# Binding the strands of a DUF1508 protein

A β-strand offers a binder two kinds of chemistry: backbone groups that need precisely placed hydrogen-bond partners, and side chains that need complementary shapes and charges. The site on this target, a DUF1508 domain-containing protein from a Gammaproteobacteria bacterium, consisted mostly of strands and so posed both problems.

Target sequence: MNQKRAVEHYKDHELIFTAIPDKDGWRYTISIVTHKGDNSAVHSEQSDKAFGSDTLALQAAASHARQLVDENTSQ

Starting minibinder, 91 residues: SLADLEAARGIIPMPYVDADGKIGFLIYAKDGLRLRAVEVTRDGNIYRVRIVNEDDPSKTAVVVLRAEEDPDNPLKNTFTYNHRELAGLVQ

Folding the sequences together gives this model.
């Protein structure tokens, strides 16, 4: 599978963005990782639409992932 | 060792939804290890993923993930797992 990937730390979360080629462009997948002791969780979201480039997909993924972390860490 | 466990925490099984609507996994490694999921079996919400190091076939692992799917959005999934199960890929 051809893919492009970026990684970011945000508010104590590891965020992994993958741009995956699709028939009409690039879709993104977000993985948000949380560790608590030996237990780990990965929250995954995949875009419903394709983007015109891998760069655009990764930019959209990053913005969406930060929003998800902010919504889930508003305590 | 603590170093092996810390390295294992840098290995992330990344779920994605394939064209058939099934869950597959891409494996990210912070240390740049080339890791690949070679087998995925599912029993209900439990996924068993066999992972190999493409550069050192003696380093393998099976990680068990429990899925908590969003019934309103099949493109959203949360998986829980024990990262210690990935230590065989780094030692």
């Amino acid at each position: 599978m051809n893919q492009k990937r970026a990684v970011e730390h945000y508010k104590d979360h590891e965020l992994i963005f993958t741009a995956i080629p699709d028939k009409d462009g690039w879709r993104y997948t977000i993985s948000i990782v949380t560790h608590k002791g030996d237990n780990s969780a990965v929250h995954s979201e995949q875009s419903d639409k394709a983007f015109g480039s891998d760069t655009l997909a990764l930019q959209a993924a990053a913005s969406h992932a930060r929003q998800l972390v902010d919504e889930n860490t508003s305590q | 060792s603590l170093a092996d466990l810390e390295a294992a925490r840098g290995i992330i099984p990344m779920p994605y939804v394939d064209a058939d609507g099934k869950i597959g996994f891409l494996i990210y490694a912070k240390d740049g290890l080339r890791l690949r999921a070679v087998e995925v079996t599912r029993d209900g919400n439990i996924y068993r993923v066999r992972i190999v190091n493409e550069d050192d076939p003696s380093k393998t692992a099976v990680v068990v993930l429990r899925a908590e799917e969003d019934p309103d959005n099949p493109l959203k999934n949360t998986f829980t797992y024990n990262h210690r199960e990935l230590a065989g890929l780094v030692q």

All structures here were predicted, and each verdict on binding came from a computed assessment of the interface rather than a measurement. A script made replacements in the best design so far, called the parent. Replaced residues always belong to the binder.

## The paired strands and the neighbouring face

In the starting model, the binder's sixth strand ran along target residues 40 to 44, pairing backbone to backbone. Its first and second strands lay against a face that included target Arg5, Ile16 and Val33.

Replacing lysine 76 with proline left the design about as likely to bind, by the model. The lysine's packing against target Glu45 vanished, as did the backbone hydrogen bond between binder Leu75 and target Gln46. Binder Asn77 gained a hydrogen bond to target His43, which may have compensated.

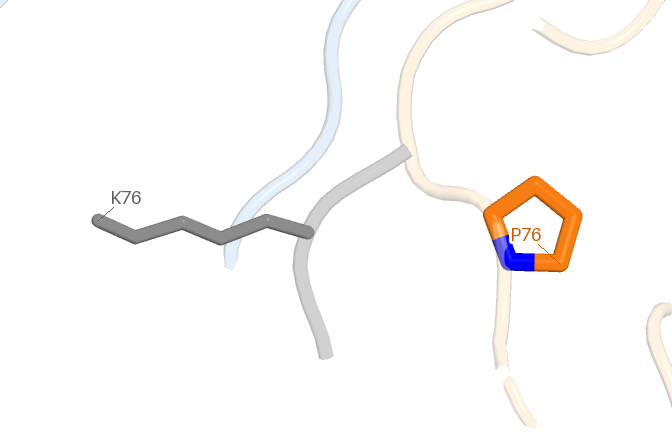
Lysine 76 to proline, with the old binder overlaid on the new pose, the old side chain gray and the new orange; target residues, blue in other close-ups, are too distant to appear. In every panel, a dashed line is a polar contact in that particular model; only those that persist from model to model count as bonds in the text.

Arginine 9 to tryptophan, methionine 14 to serine, proline 15 to tyrosine and threonine 80 to methionine together made predicted binding less likely. Ser14 hydrogen-bonded to target Ser31, and Met80 packed on target Ser40 and Ala41. However, Trp9 only grazed target His35, which the arginine had held, and Tyr15 lacked the proline's contact with target Val42. Those losses may have outweighed the gains.

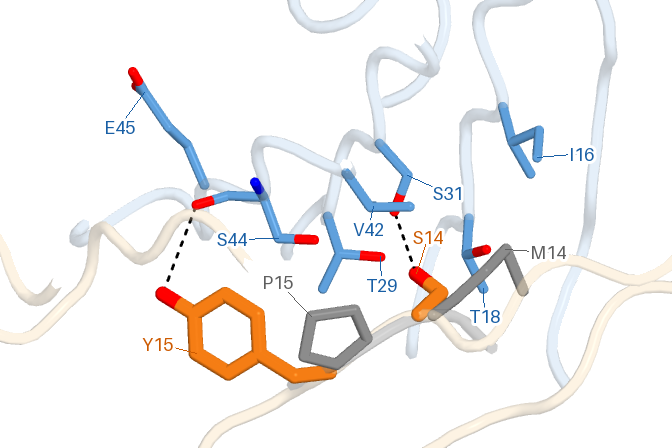
Proline 15 to tyrosine and methionine 14 to serine, with target Ile16, Ser31, Val42 and Ser44.

The next design combined arginine 9 to isoleucine, asparagine 77 to lysine, threonine 80 to arginine and asparagine 82 to glutamine. It was far less likely to bind, by the model, which could not place it reliably. The old residues had contacted target His35, Ser44 and Asp38, but no single replacement could be blamed.

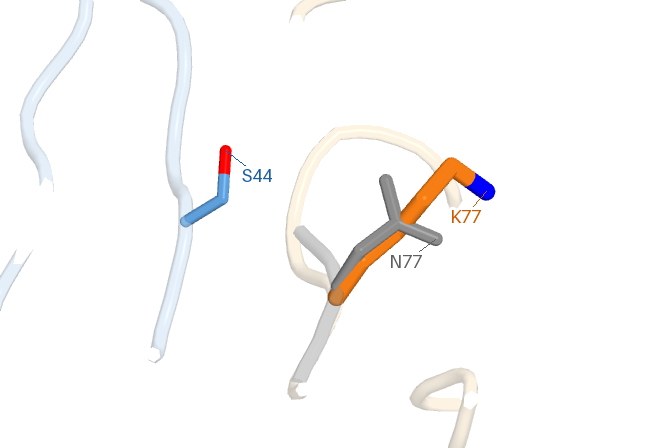
Asparagine 77 to lysine, with target Ser44.

With proline 13 to lysine, methionine 14 to arginine, proline 15 to glycine and asparagine 77 to aspartate, the modelled chance of binding fell sharply. No dependable pose emerged. Removing two prolines may have loosened the first strand, which had rested on target Ile16, Val42 and Ser44.

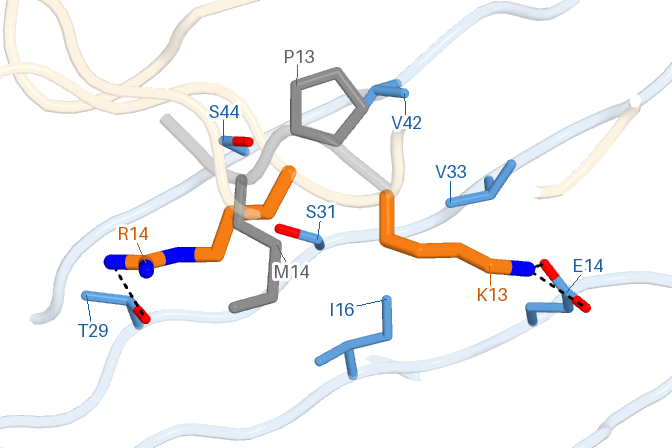
Methionine 14 to arginine and proline 13 to lysine, with target Ile16, Ser31 and Val42.

Changing isoleucine 12 to arginine, isoleucine 27 to methionine, leucine 75 to isoleucine and lysine 76 to arginine made little difference to predicted binding. Arg12 kept the packing on target Ile16 and Val33, something its long hydrocarbon stem allows, and added a salt bridge to target Glu14. Met27's backbone bonded to target Arg5. Meanwhile, Ile75 lost the backbone pairing with target Gln46, while Arg76 paired with target Ser44.

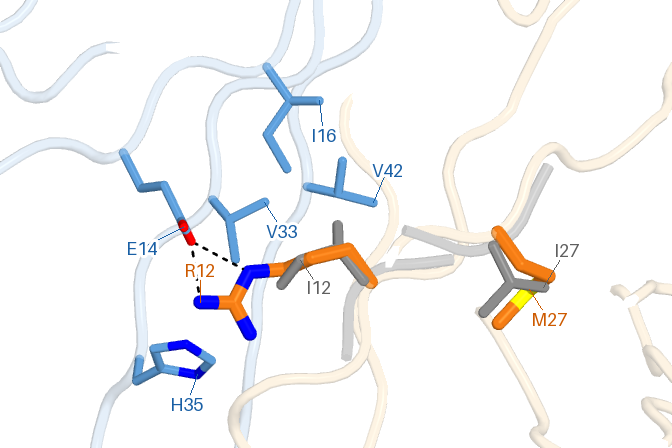
Isoleucine 12 to arginine and isoleucine 27 to methionine, with target Glu14, Ile16, Val33 and His35.

A design carrying methionine 14 to serine, tyrosine 28 to histidine, phenylalanine 79 to tyrosine and histidine 83 to alanine was roughly as likely to bind as the parent, by the model. Ser14 and His28 traded some packing for hydrogen bonds to target Ser31 and Arg5, respectively. Ala83 lost the histidine's bond to target Ser40, but backbone pairing survived at both 79 and 83, perhaps cushioning the changes.

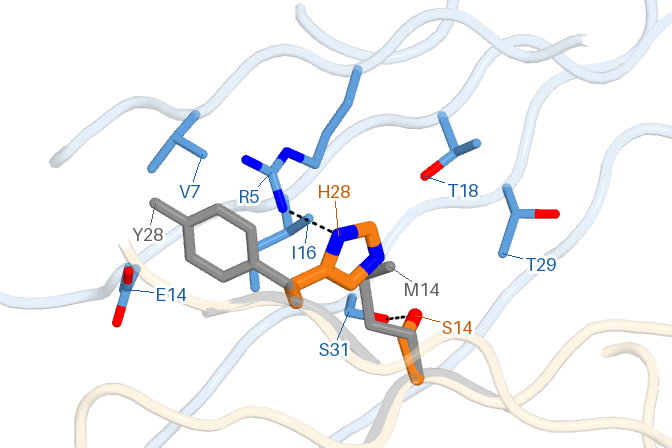
Tyrosine 28 to histidine and methionine 14 to serine, with target Arg5, Val7, Ile16 and Ser31.

Leucine 26 to arginine, tyrosine 28 to arginine, asparagine 77 to valine and phenylalanine 79 to tyrosine also left the prediction essentially level. Arg26 let go of target Met1, while Arg28 formed a salt bridge with target Glu14. Val77 and Tyr79 maintained the strand pairing, which uses backbone atoms and can accommodate different side chains.

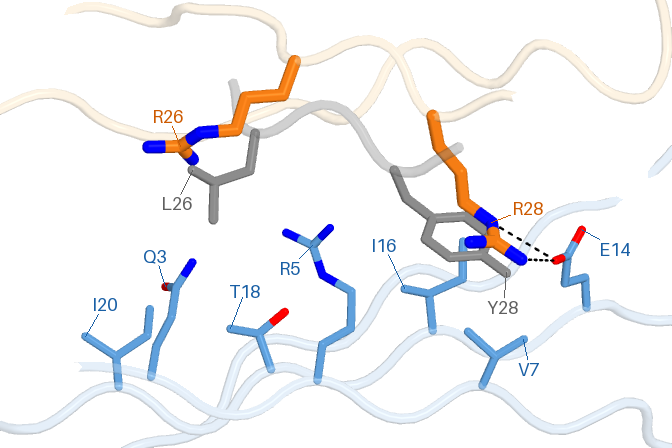
Tyrosine 28 and leucine 26 to arginine, with target Val7, Glu14, Ile16 and Ile20.

## Along the binder's first strand

Tyrosine 16 to phenylalanine, alone, was about neutral for modelled binding. The ring shifted its packing from target Met1 to Ile20, and the hydroxyl appeared dispensable.

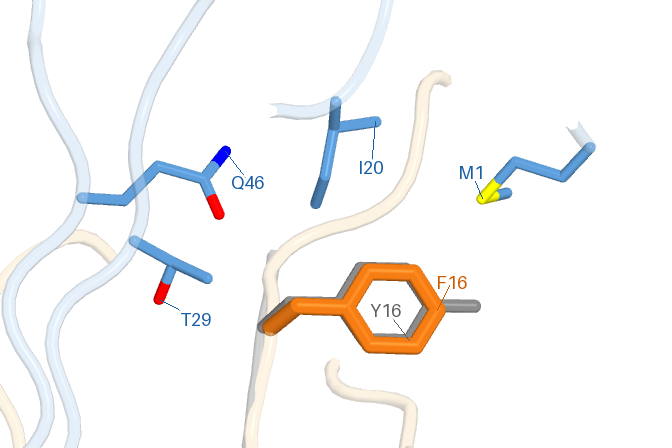
Tyrosine 16 to phenylalanine, with target Met1 and Ile20.

Methionine 14 to threonine made the design more likely to bind, by the model, and it became the parent. Threonine preserved the packing on target Ile16 and Ser31 and added a hydrogen bond to target Arg5. Its branched shape suits a strand, and its methyl group may have supplied packing that serine had lacked in earlier designs.

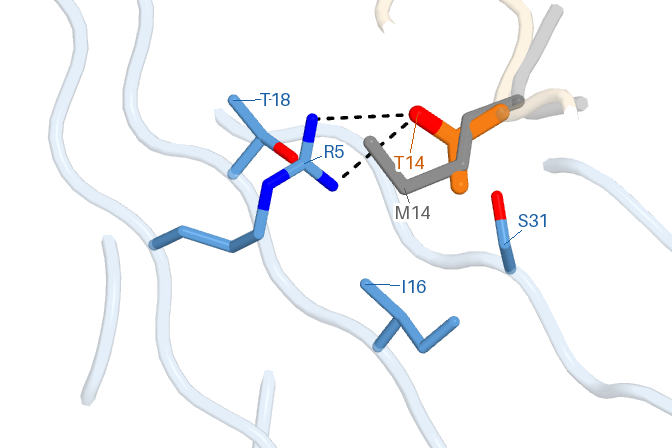
Methionine 14 to threonine, with target Arg5, Ile16, Thr18 and Ser31.

On this parent, isoleucine 12 to threonine scarcely moved the predicted chance of binding. The smaller branched residue still packed on target Ile16 and Val33. Binder Thr14 lost its bond to target Arg5, suggesting that this bond was not the whole of its benefit.

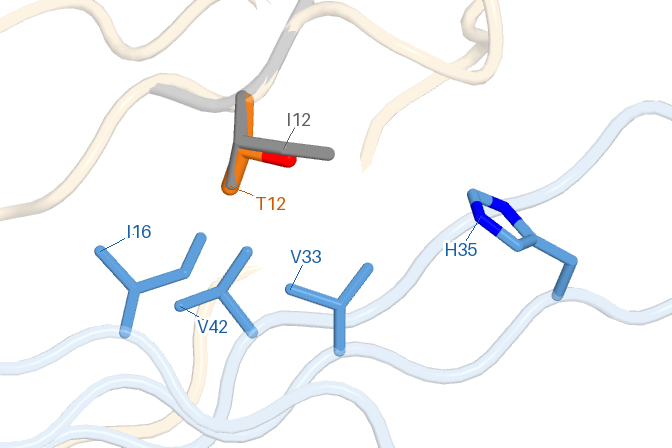
Isoleucine 12 to threonine, with target Ile16 and Val33.

## The sixth strand and surrounding contacts

The model judged phenylalanine 79 to tyrosine, now tested alone, about equally likely to bind. The backbone bond to target Val42 remained, and the added hydroxyl found no steady partner on the target.

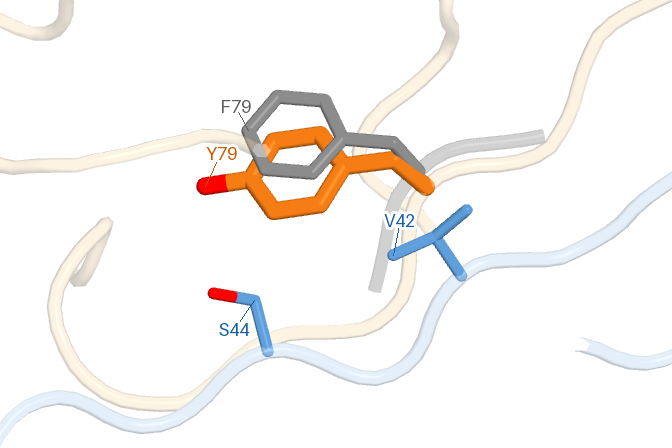
Phenylalanine 79 to tyrosine, with target Val42 and Ser44.

Tyrosine 81 to glutamate gave a design that was much less likely to bind, by the model. The tyrosine had packed on target Ser40 and Val42 and paired with the Ser40 backbone, whereas glutamate only brushed Ser40. Binder Pro15 also lost touch with target Val42. A charged group was probably a poor cover for that valine, and here even the backbone bond seemed to depend on the side chain.

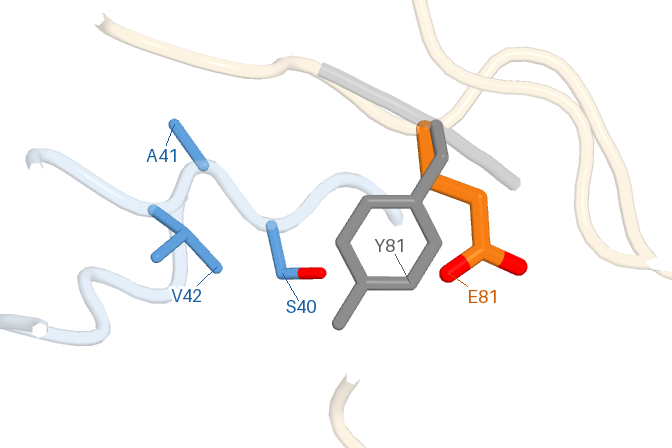
Tyrosine 81 to glutamate, with target Ser40, Ala41 and Val42.

Predicted binding held steady with lysine 30 to glutamate. This loop lysine had hardly reached target Glu14, and the glutamate made no lasting contact, so the charge reversal probably had little to disturb.

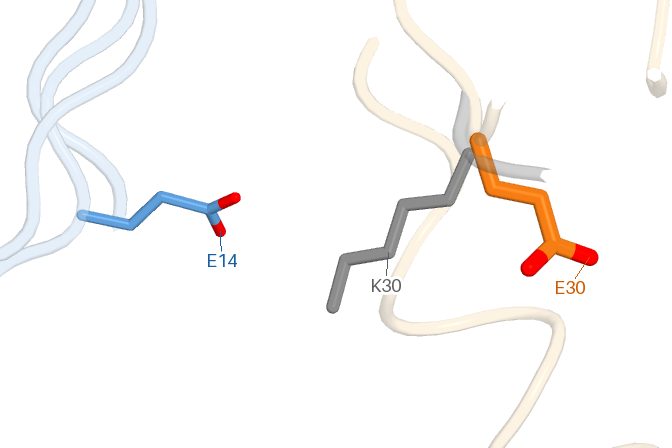
Lysine 30 to glutamate, with target Glu14.

Arginine 9 to lysine, proline 13 to valine, isoleucine 27 to leucine and arginine 84 to glutamate together made binding far less likely, by the model. Glu84 put a negative charge beside target Asp38, where the arginine had formed a salt bridge. Repulsion was a plausible cause, but Lys9 also slipped from target His35, and binder Thr14 lost target Arg5 and Ile16.

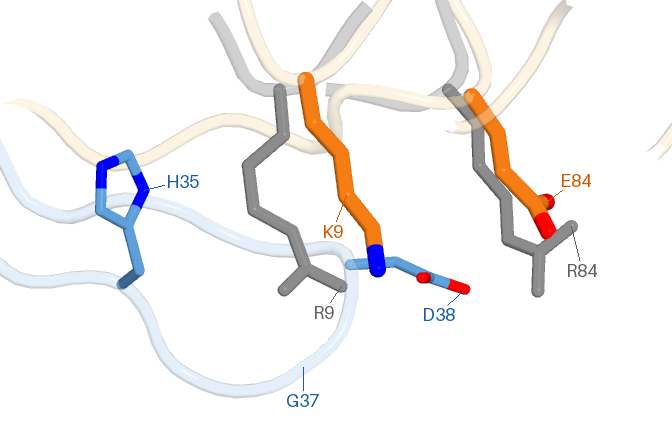
Arginine 9 to lysine and arginine 84 to glutamate, with target His35, Gly37 and Asp38.

Proline 13 to tyrosine, valine 17 to asparagine, asparagine 77 to aspartate and threonine 78 to glutamine sent the predicted likelihood of binding steeply down. The old residues had hydrogen-bonded to target Gln46, Ser44 and His43, but the new pose was too uncertain to show what became of those bonds. Asp77 had now appeared in two such designs, though never alone.

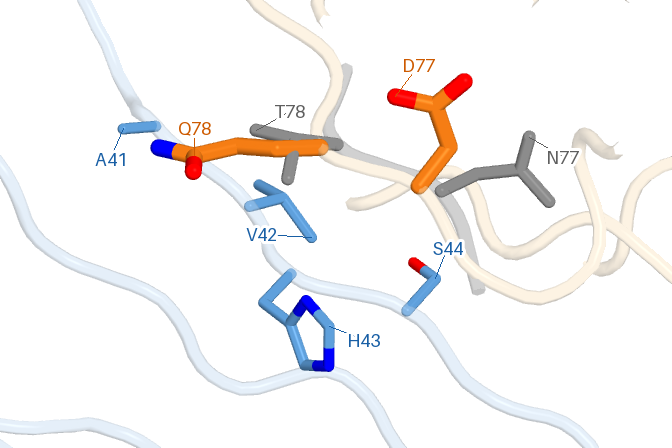
Asparagine 77 to aspartate and threonine 78 to glutamine, with target Val42, His43 and Ser44.

## The rim and the sheet face

The combination of leucine 26 to phenylalanine, tyrosine 28 to histidine, leucine 75 to lysine and arginine 84 to proline was more likely to bind, by the model. All four replacements joined Thr14 in the new parent. The leucine at 26 had touched target Gln3, and the broader ring also reached Met1, Thr18 and Ile20. Lys75 turned packing on target Asp48 into a salt bridge while keeping its backbone bond to target Gln46.

His28 retained only its contact with target Ile16, and Pro84 packed on target Asp38 without a salt bridge. The ring at 26 and the charge at 75 were plausible contributors, but neither was tested separately.

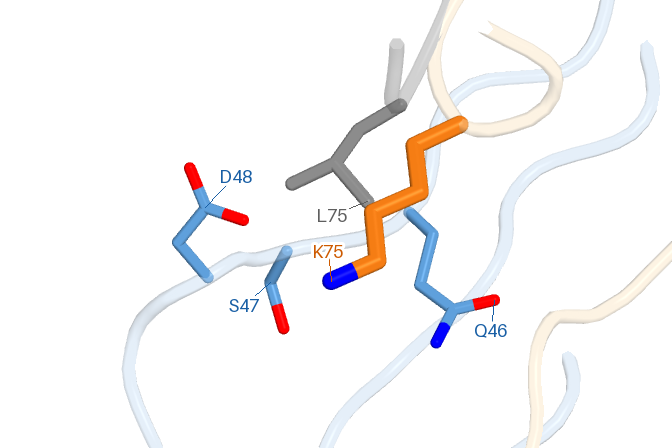
Leucine 75 to lysine, with target Gln46, Ser47 and Asp48.

Arginine 9 to phenylalanine then lowered the modelled chance of binding. Both residues packed on target His35, so the local contacts did not explain the drop. Elsewhere, binder Ile27 lost its backbone bond to target Arg5.

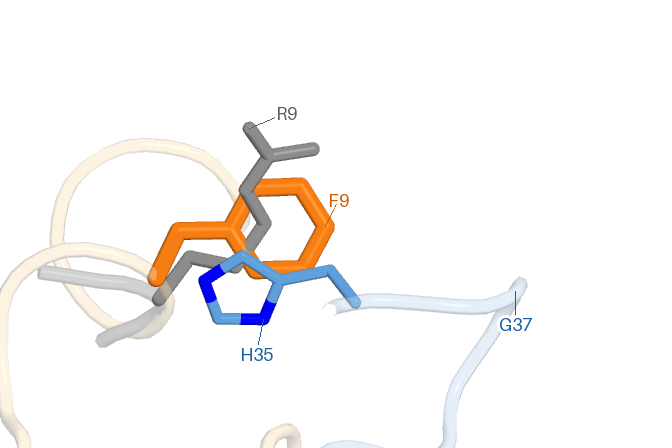
Arginine 9 to phenylalanine, with target His35 and Gly37.

With phenylalanine 79 to arginine, the design was less likely to bind, by the model. Arginine kept the backbone pairing with target Val42 and added a hydrogen bond to target Ser44, though binder Asn82 lost its bond to target Asp38. Since tyrosine had been tolerated, this position may prefer an aromatic ring to a flexible, charged chain.

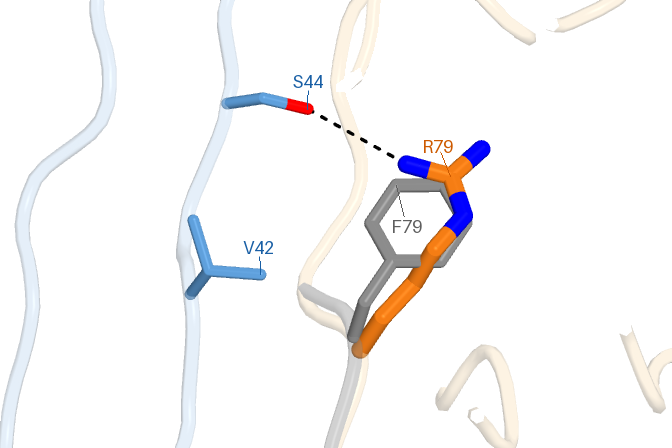
Phenylalanine 79 to arginine, with target Val42 and Ser44.

Isoleucine 12 to phenylalanine, proline 15 to alanine, valine 17 to methionine and histidine 28 to lysine produced a large fall in predicted binding. Phe12 and Lys28 both left target Ile16 for nearby residues. Ala15 gained hydrogen bonds to target Ser31 and Ser44, but binder Phe26 shifted from target Met1 and Gln3 toward Arg5 and Ile16. The face may have repacked less favorably, with no one replacement clearly responsible.

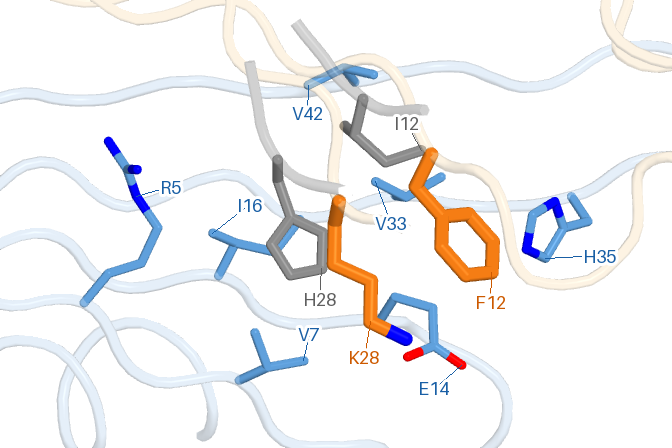
Isoleucine 12 to phenylalanine and histidine 28 to lysine, with target Val7, Glu14, Ile16 and Val33.

## What the target wants

The best design carried Thr14, Phe26, His28, Lys75 and Pro84. By the model, it was far more likely to bind than the starting design, and its interface was confidently predicted.

Final sequence: SLADLEAARGIIPTPYVDADGKIGFFIHAKDGLRLRAVEVTRDGNIYRVRIVNEDDPSKTAVVVLRAEEDPDNPKKNTFTYNHPELAGLVQ

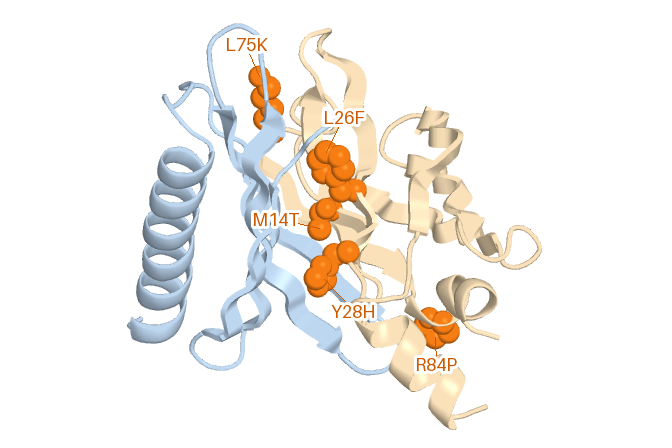
The final complex, with the target pale blue, the binder pale orange and the side chains that differ from the start as orange spheres.

The predictions favored a backbone ladder joining binder positions 75, 77, 79, 81 and 83 to target Gln46, Ser44, Val42, Ser40 and Asp38. Along it, they preferred an aromatic ring at 79 and tyrosine at 81. On the neighbouring face, they favored threonine at 14 against target Ile16 and Ser31, and accepted isoleucine, threonine or arginine at 12, all of which packed on target Ile16 and Val33. Phenylalanine at 26 and lysine at 75, facing target Asp48, were favored as part of a group.

The clearest replacements to avoid, by the model, were glutamate at 81, arginine at 79 and phenylalanine at 9, where arginine was best retained. Combined replacements also argued, less firmly, against losing the prolines at 13 and 15, against a charge at 77, and against an acid at 84 beside target Asp38.